# Reading a minibinder's interface with a Rap1a domain protein

The target is a Rap1a immunity protein domain-containing protein from Gammaproteobacteria: MIKAVTLWGALLLSLSAQNAYSADKNGRYWIYGVGRQVCETYLEARNNGGFSEISYKNWISGYLTASNRSSGDTYNLLGDTDFQGALSWIDMYCRKNPKNTIYMAMANLNAVYYPNRKKLK

The starting design is an 82-residue minibinder: KILRIALPWTPDDESPLGKILKAIVAALKKLGDEEAFKREGRYAVIKVTAKNVDDIIAILSKYTENPFQVDKLKKNRAALDN

Predicted complex (target, then binder):
Amino acid sequence: MIKAVTLWGALLLSLSAQNAYSADKNGRYWIYGVGRQVCETYLEARNNGGFSEISYKNWISGYLTASNRSSGDTYNLLGDTDFQGALSWIDMYCRKNPKNTIYMAMANLNAVYYPNRKKLK
Amino acid sequence: KILRIALPWTPDDESPLGKILKAIVAALKKLGDEEAFKREGRYAVIKVTAKNVDDIIAILSKYTENPFQVDKLKKNRAALDN
């Protein structure tokens, strides 16, 4: 038992290690652009419109594109909703969490939508 | 009936999210339902059933970063009983 488990355990651990990391070992990664801003600042940009709002929308759409590329078995993370639905979700998240960052909002949005994602074109 | 939800996954057990994930795993283990929790890459996926739903709601009610999962579970709570 132990010797057979050790041999197969080493194989399984090696496969797990190849797929274990999507950030550093501690789950950390650097945030570029407006993703570092707090939700309160995002909500101001949504209300004001213009270049500030476009900057957040572009950052959010880029994040979603990267999530589609990097989430397993995913064609479109948003599934049956669309970009406007994603923005509405972020607006509601940010009203409840004004001190959280847009990066936190996006991580939670991706998790909420993941189980109902579109897997194939 | 099963409802699948997900949270972001983290290796950082000391973070607020990491503590929530540990609490979920502990509650599922106490119920003999460890297989309901599965890491899928950057996601922690949870199979919610009538057996575990009330414990999961209680734990997730403390996770203010994503209150919408609690709302989703509460809205679908009755369907899990079938």

The target's site combines helical surfaces, including Trp89, Met92, Tyr93 and the stretch from Ala107 to Tyr114, with loops around Ala20 to Gly27 and Ser71. All structures and binding outcomes here are predictions, with no measured affinities behind them. Each mutant is made from and compared with the running best, initially the starting design.

## 1. Leucine in place of Glu40

Problem: Glu40, on the binder's second strand, hydrogen-bonds to and rests against target Tyr114. Predict the outcome of leucine here on complex formation.

Solution: Complex formation is predicted to be strongly disfavoured, and no reliable pose emerges. Leucine offers bulk but cannot make the hydrogen bond, which probably matters.

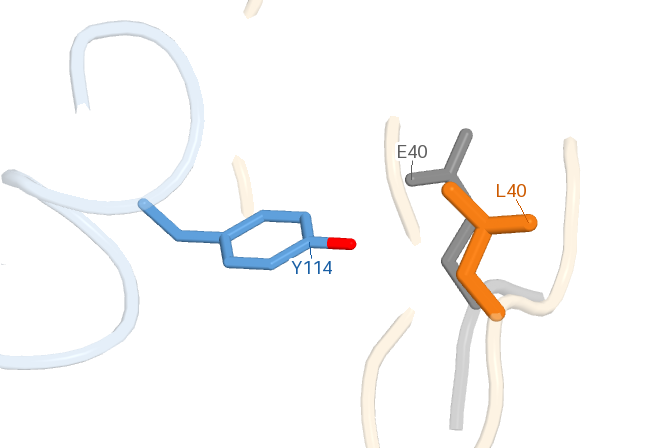
Leucine (orange) in place of Glu40 (gray), overlaid on the earlier pose beside target Tyr114 (blue). Each close-up shows one of several predicted models, with close polar atoms joined by dashes; the text follows the consensus of the predictions, so the two can differ.

## 2. Glycine in place of Leu7

Problem: Leu7, on the binder's first strand, only grazes target Ala111. Does glycine improve binding, or is it a liability?

Solution: It is a severe predicted liability, leaving the binder's placement uncertain. So faint a contact hardly explains this; glycine may loosen the strand that holds Ala6 and Pro8 against the target.

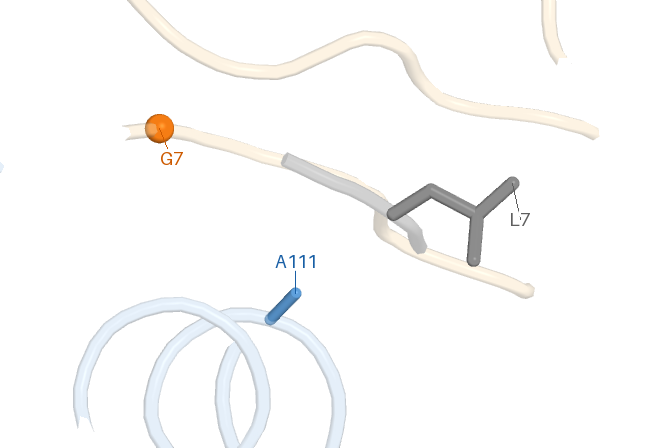
Glycine in place of Leu7, overlaid beside target Ala111.

## 3. Valine in place of Glu65

Problem: Glu65, in a binder loop, hydrogen-bonds through its backbone to target Tyr93. Characterise the binding outcome of valine here.

Solution: Binding is predicted to be impaired, with no dependable pose. A backbone bond does not require glutamate, so the cause may be indirect, perhaps an altered loop shape.

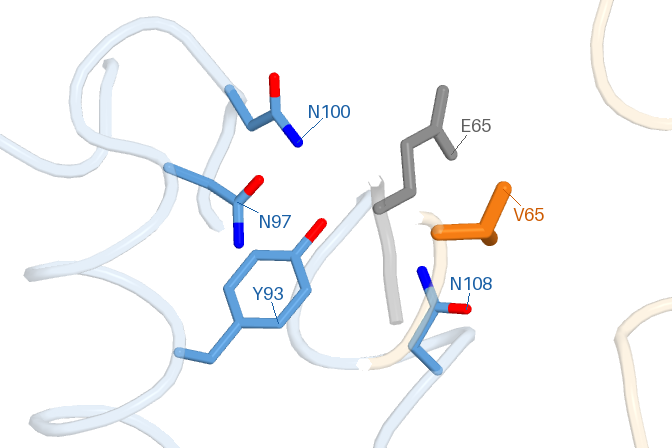
Valine in place of Glu65, overlaid near target Tyr93, Asn97 and Asn108.

## 4. Threonine in place of Glu40

Problem: Binder Glu40 both touches and hydrogen-bonds to target Tyr114. Can threonine be regarded as beneficial for engagement of the target?

Solution: No, it is predicted to be highly detrimental, and the docking becomes doubtful. Threonine is polar but probably too short to reach the tyrosine.

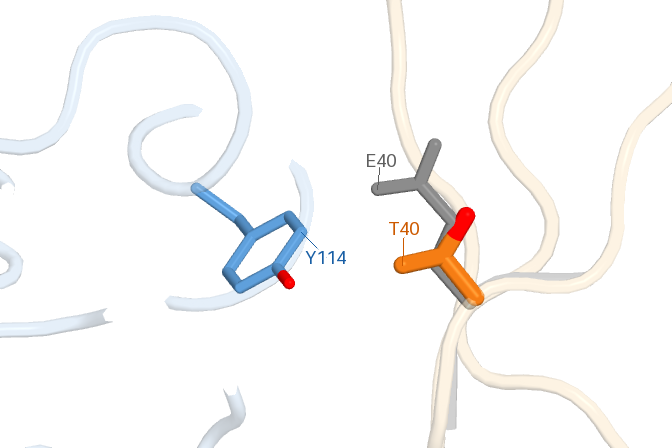
Threonine in place of Glu40, beside target Tyr114.

## 5. Lysine in place of Glu65

Problem: Lysine reverses the charge of binder Glu65, whose backbone bonds to target Tyr93. Predict the outcome on complex formation.

Solution: Complex formation is predicted to be heavily disfavoured, with no settled arrangement. The loop or its surroundings may prefer an acid, although the contacts do not show why.

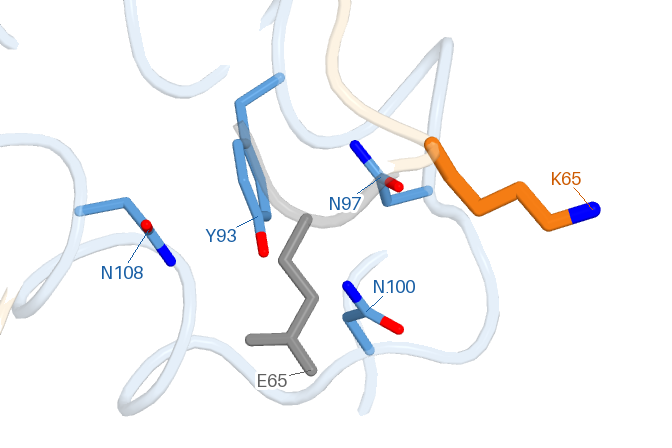
Lysine in place of Glu65, overlaid near target Tyr93, Asn97 and Asn108.

## 6. Methionine in place of Glu65

Problem: Methionine is unbranched and uncharged. Does it improve binding where binder Glu65 meets target Tyr93, or is it a liability?

Solution: It is a major computed liability, without a trustworthy pose. Valine, lysine and methionine all remove the carboxylate, suggesting that this group matters.

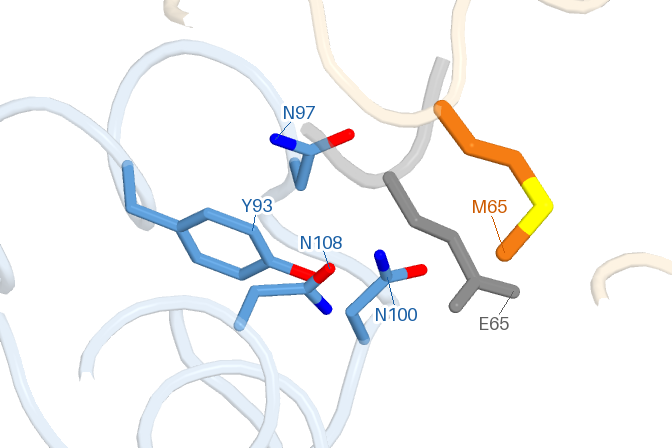
Methionine in place of Glu65, overlaid near target Tyr93, Asn97 and Asn108.

## 7. Aspartate in place of Glu40

Problem: Aspartate keeps the charge of binder Glu40, the partner of target Tyr114, but is one carbon shorter. Characterise the binding outcome.

Solution: Predicted binding is greatly impaired, and contacts cannot be assigned reliably. Charge alone seems insufficient; the carboxylate probably needs glutamate's reach.

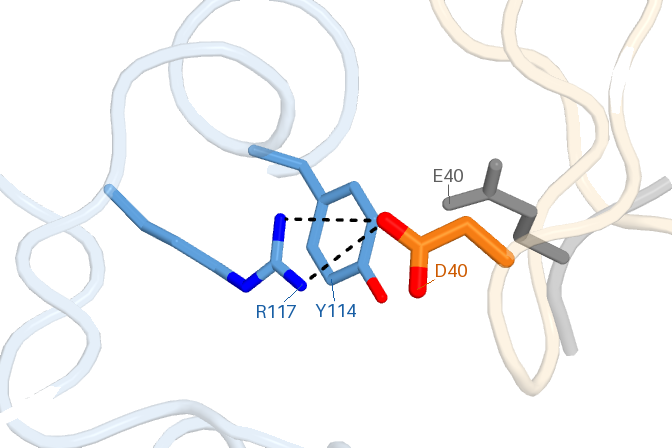
Aspartate in place of Glu40, with target Tyr114 and Arg117.

## 8. Glutamate in place of Phe68

Problem: Phe68, on the binder's third helix, nestles against target Trp89, Met92 and Tyr93. Can glutamate be regarded as beneficial here?

Solution: No, it is modelled as very detrimental, yielding no convincing complex. This hydrophobic patch would probably strip water from the carboxylate without compensating its charge.

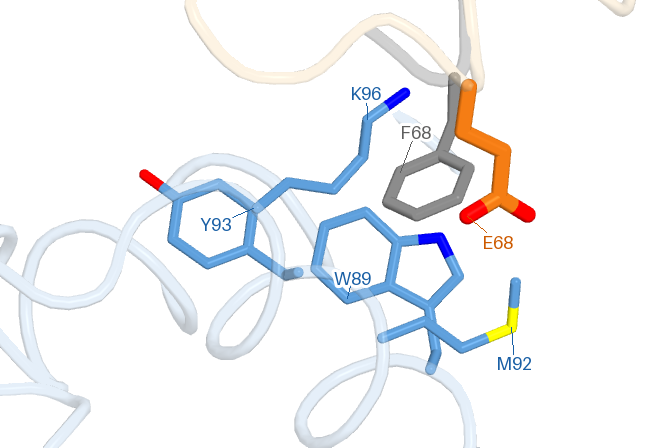
Glutamate in place of Phe68, overlaid near target Trp89, Met92 and Tyr93.

## 9. Aspartate in place of Pro11

Problem: Pro11, in a binder loop, lies against target Asn26 and Gly27. Predict the outcome of aspartate on complex formation.

Solution: Complex formation is predicted to be sharply disfavoured, with the pose unresolved. Proline's ring probably both stiffens its own loop and fits against the target's.

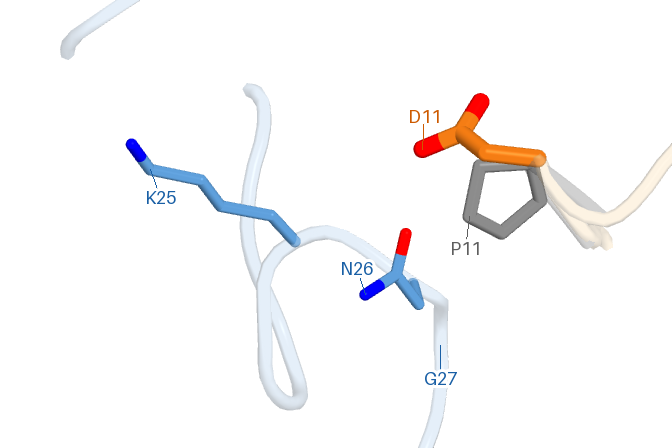
Aspartate in place of Pro11, overlaid near target Lys25, Asn26 and Gly27.

## 10. Glutamate in place of Pro11

Problem: Glutamate puts a longer acid where binder Pro11 meets target Asn26 and Gly27. Does it improve binding, or is it a liability?

Solution: It is a serious predicted liability, again without a clear pose. Extra reach apparently cannot replace the ring, even with target Lys25 nearby.

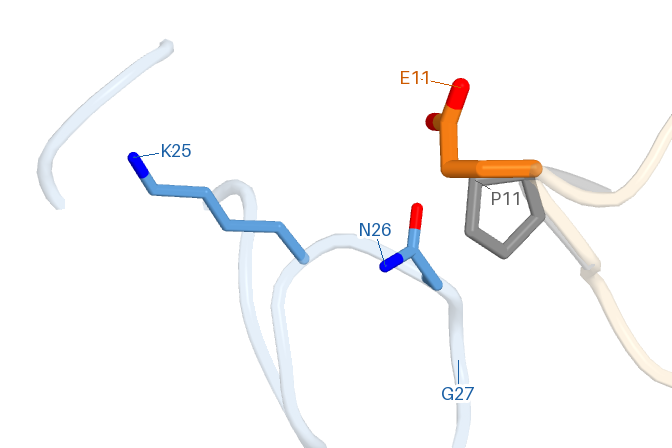
Glutamate in place of Pro11, overlaid near target Lys25, Asn26 and Gly27.

## 11. Threonine in place of Tyr43

Problem: Tyr43, on the binder's third strand, hydrogen-bonds to target Ser71 and presses against Ser71, Asn110, Ala111 and Tyr114. Characterise the binding outcome of threonine here.

Solution: Computed binding is severely impaired, with no secure placement. Threonine keeps a hydroxyl but probably cannot span the surface that the aromatic ring covers.

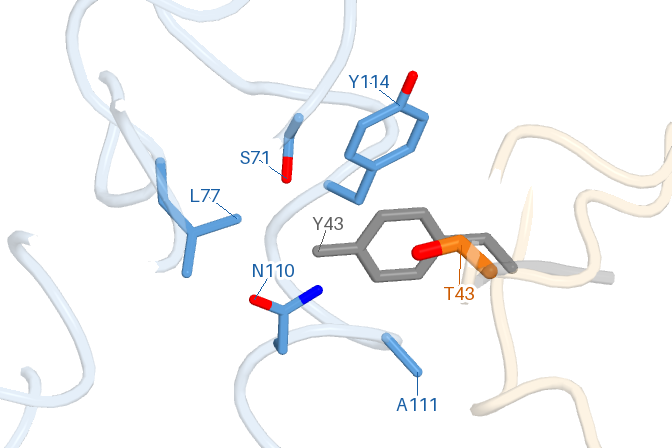
Threonine in place of Tyr43, with target Ser71, Asn110, Ala111 and Tyr114.

## 12. Asparagine in place of Arg42

Problem: Arg42, in a binder loop, hydrogen-bonds to target Ser70. Can asparagine be regarded as beneficial for engagement?

Solution: Yes, it is predicted to be beneficial. Asn42 bonds to target Ser22 instead, and its shorter, neutral side chain may cost less to hold still. This mutant becomes the running best.

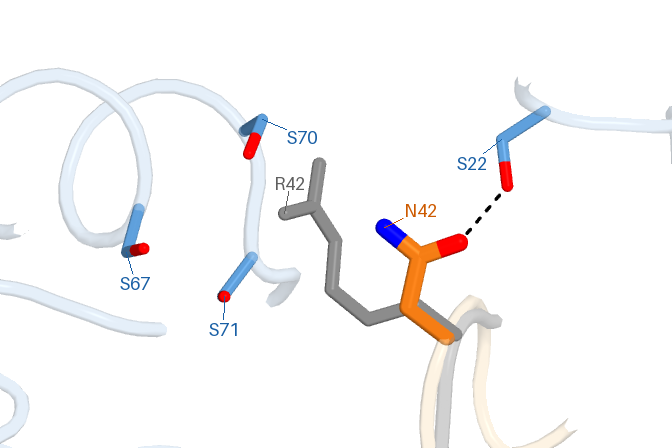
Asparagine in place of Arg42, with target Ser22, Ser70 and Ser71.

## 13. Aspartate in place of Pro11, with Asn42

Problem: With Asn42 carried forward, binder Pro11 still touches target Asn26 and Gly27. Predict the outcome of aspartate on complex formation now.

Solution: Complex formation is again predicted to be strongly disfavoured, with no reliable pose. The Ser22 bond apparently cannot make up for losing proline.

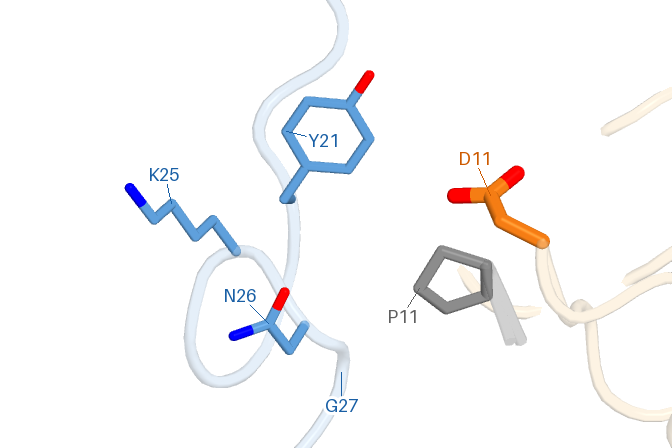
Aspartate in place of Pro11, with target Tyr21, Lys25, Asn26 and Gly27.

## 14. Asparagine in place of Glu40

Problem: Asparagine offers a neutral amide where binder Glu40 bonds to target Tyr114. Does it improve binding, or is it a liability?

Solution: It is a large modelled liability, leaving the complex ill-defined. Taken with leucine, threonine and aspartate, this suggests a need for length and hydrogen bonding together.

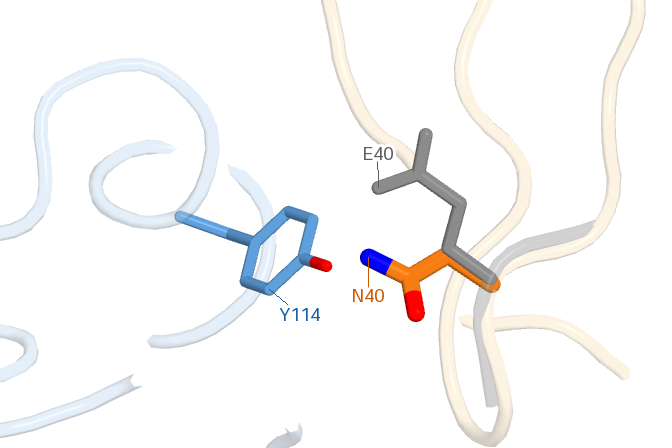
Asparagine in place of Glu40, overlaid beside target Tyr114.

## 15. Glutamate in place of Pro67

Problem: Pro67, on the binder's third helix, merely brushes target Lys96 and Asn97. Characterise the binding outcome of glutamate here.

Solution: Predicted binding improves. Glu67 lies along target Lys96 and forms a salt bridge with it, the likely source of the gain. The adjoining binder loop also adjusts: Thr64 gains a hydrogen bond to target Asn97, Glu65 trades its backbone bond to target Tyr93 for packing, and Asn66 loses its bond and packing with target Asn108. Glu67 joins Asn42 in the running best.

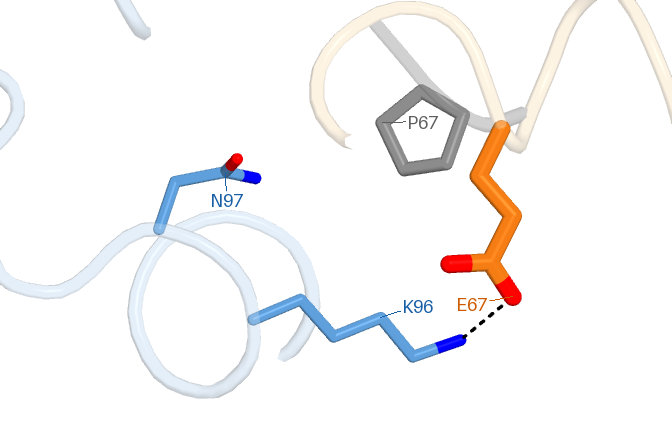
Glutamate in place of Pro67, with target Lys96 and Asn97.

## 16. Aspartate in place of Pro11, with Asn42 and Glu67

Problem: Binder Pro11 remains against target Asn26 and Gly27. Can aspartate be regarded as beneficial in this setting?

Solution: No, it is predicted to be detrimental. Asp11 only skims target Ser22, Asn26 and Gly27, and binder Arg39 loses its hydrogen bond to the backbone of target Ala20. This side of the interface seems to loosen without proline, and Pro11 stays.

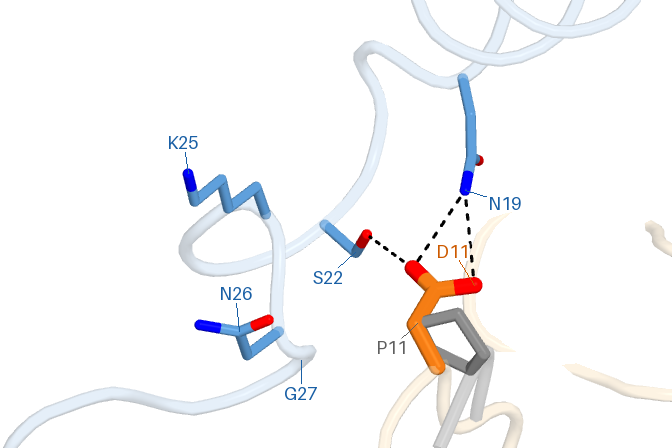
Aspartate in place of Pro11, with target Ser22, Asn26 and Gly27.

## 17. Tyrosine in place of Asn66

Problem: Asn66, in a binder loop, now has no persistent contact with the target. Predict the outcome of tyrosine on complex formation.

Solution: Complex formation is predicted to be favoured. Tyr66 rests against target Asn108, its larger ring probably reaching a surface that asparagine no longer covers. The mutation is kept.

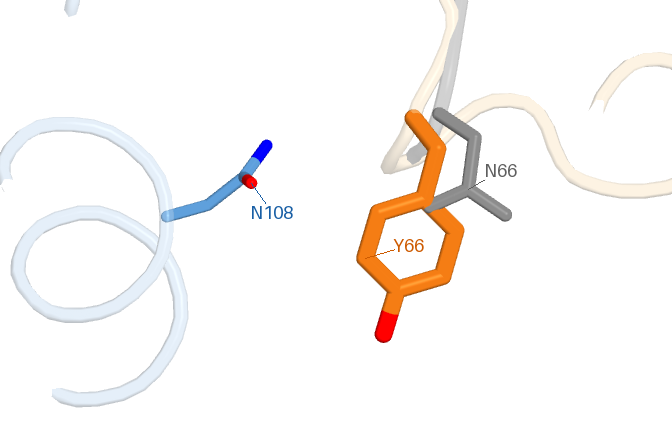
Tyrosine in place of Asn66, beside target Asn108.

## What this target wants from a binder

The best design overall carries Asn42, Tyr66 and Glu67, and is predicted to bind far better than the start: KILRIALPWTPDDESPLGKILKAIVAALKKLGDEEAFKREGNYAVIKVTAKNVDDIIAILSKYTEYEFQVDKLKKNRAALDN

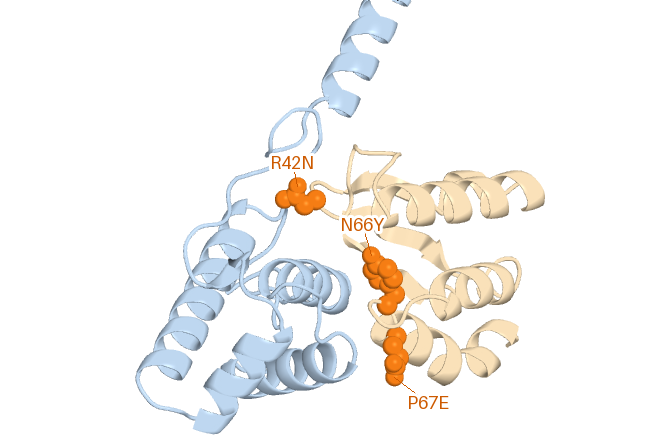
The final complex, with the target pale blue, the binder pale orange and side chains that differ from the start as orange spheres.

The predictions favour aromatic binder residues against the target's helices: Phe68 on Trp89, Met92 and Tyr93, Tyr43 spanning Ser71 to Tyr114, and Tyr66 on Asn108, the last tested only alongside Glu67. They also favour polar side chains of suitable reach: binder Glu40 for target Tyr114, Asn42 for target Ser22, and Glu67 for the positive charge of target Lys96.

The binder's own shape appears to matter too. Pro11 is preferred to either acid, while Leu7 and Glu65 count for more than their contacts explain. In the final design, Glu65 bonds through its backbone to target Asn97 and Asn108.

The predictions argue against shortening Glu40 or making it hydrophobic, shrinking Tyr43, putting an acid in place of Phe68 or Pro11, replacing Leu7 with glycine, and removing the carboxylate of Glu65.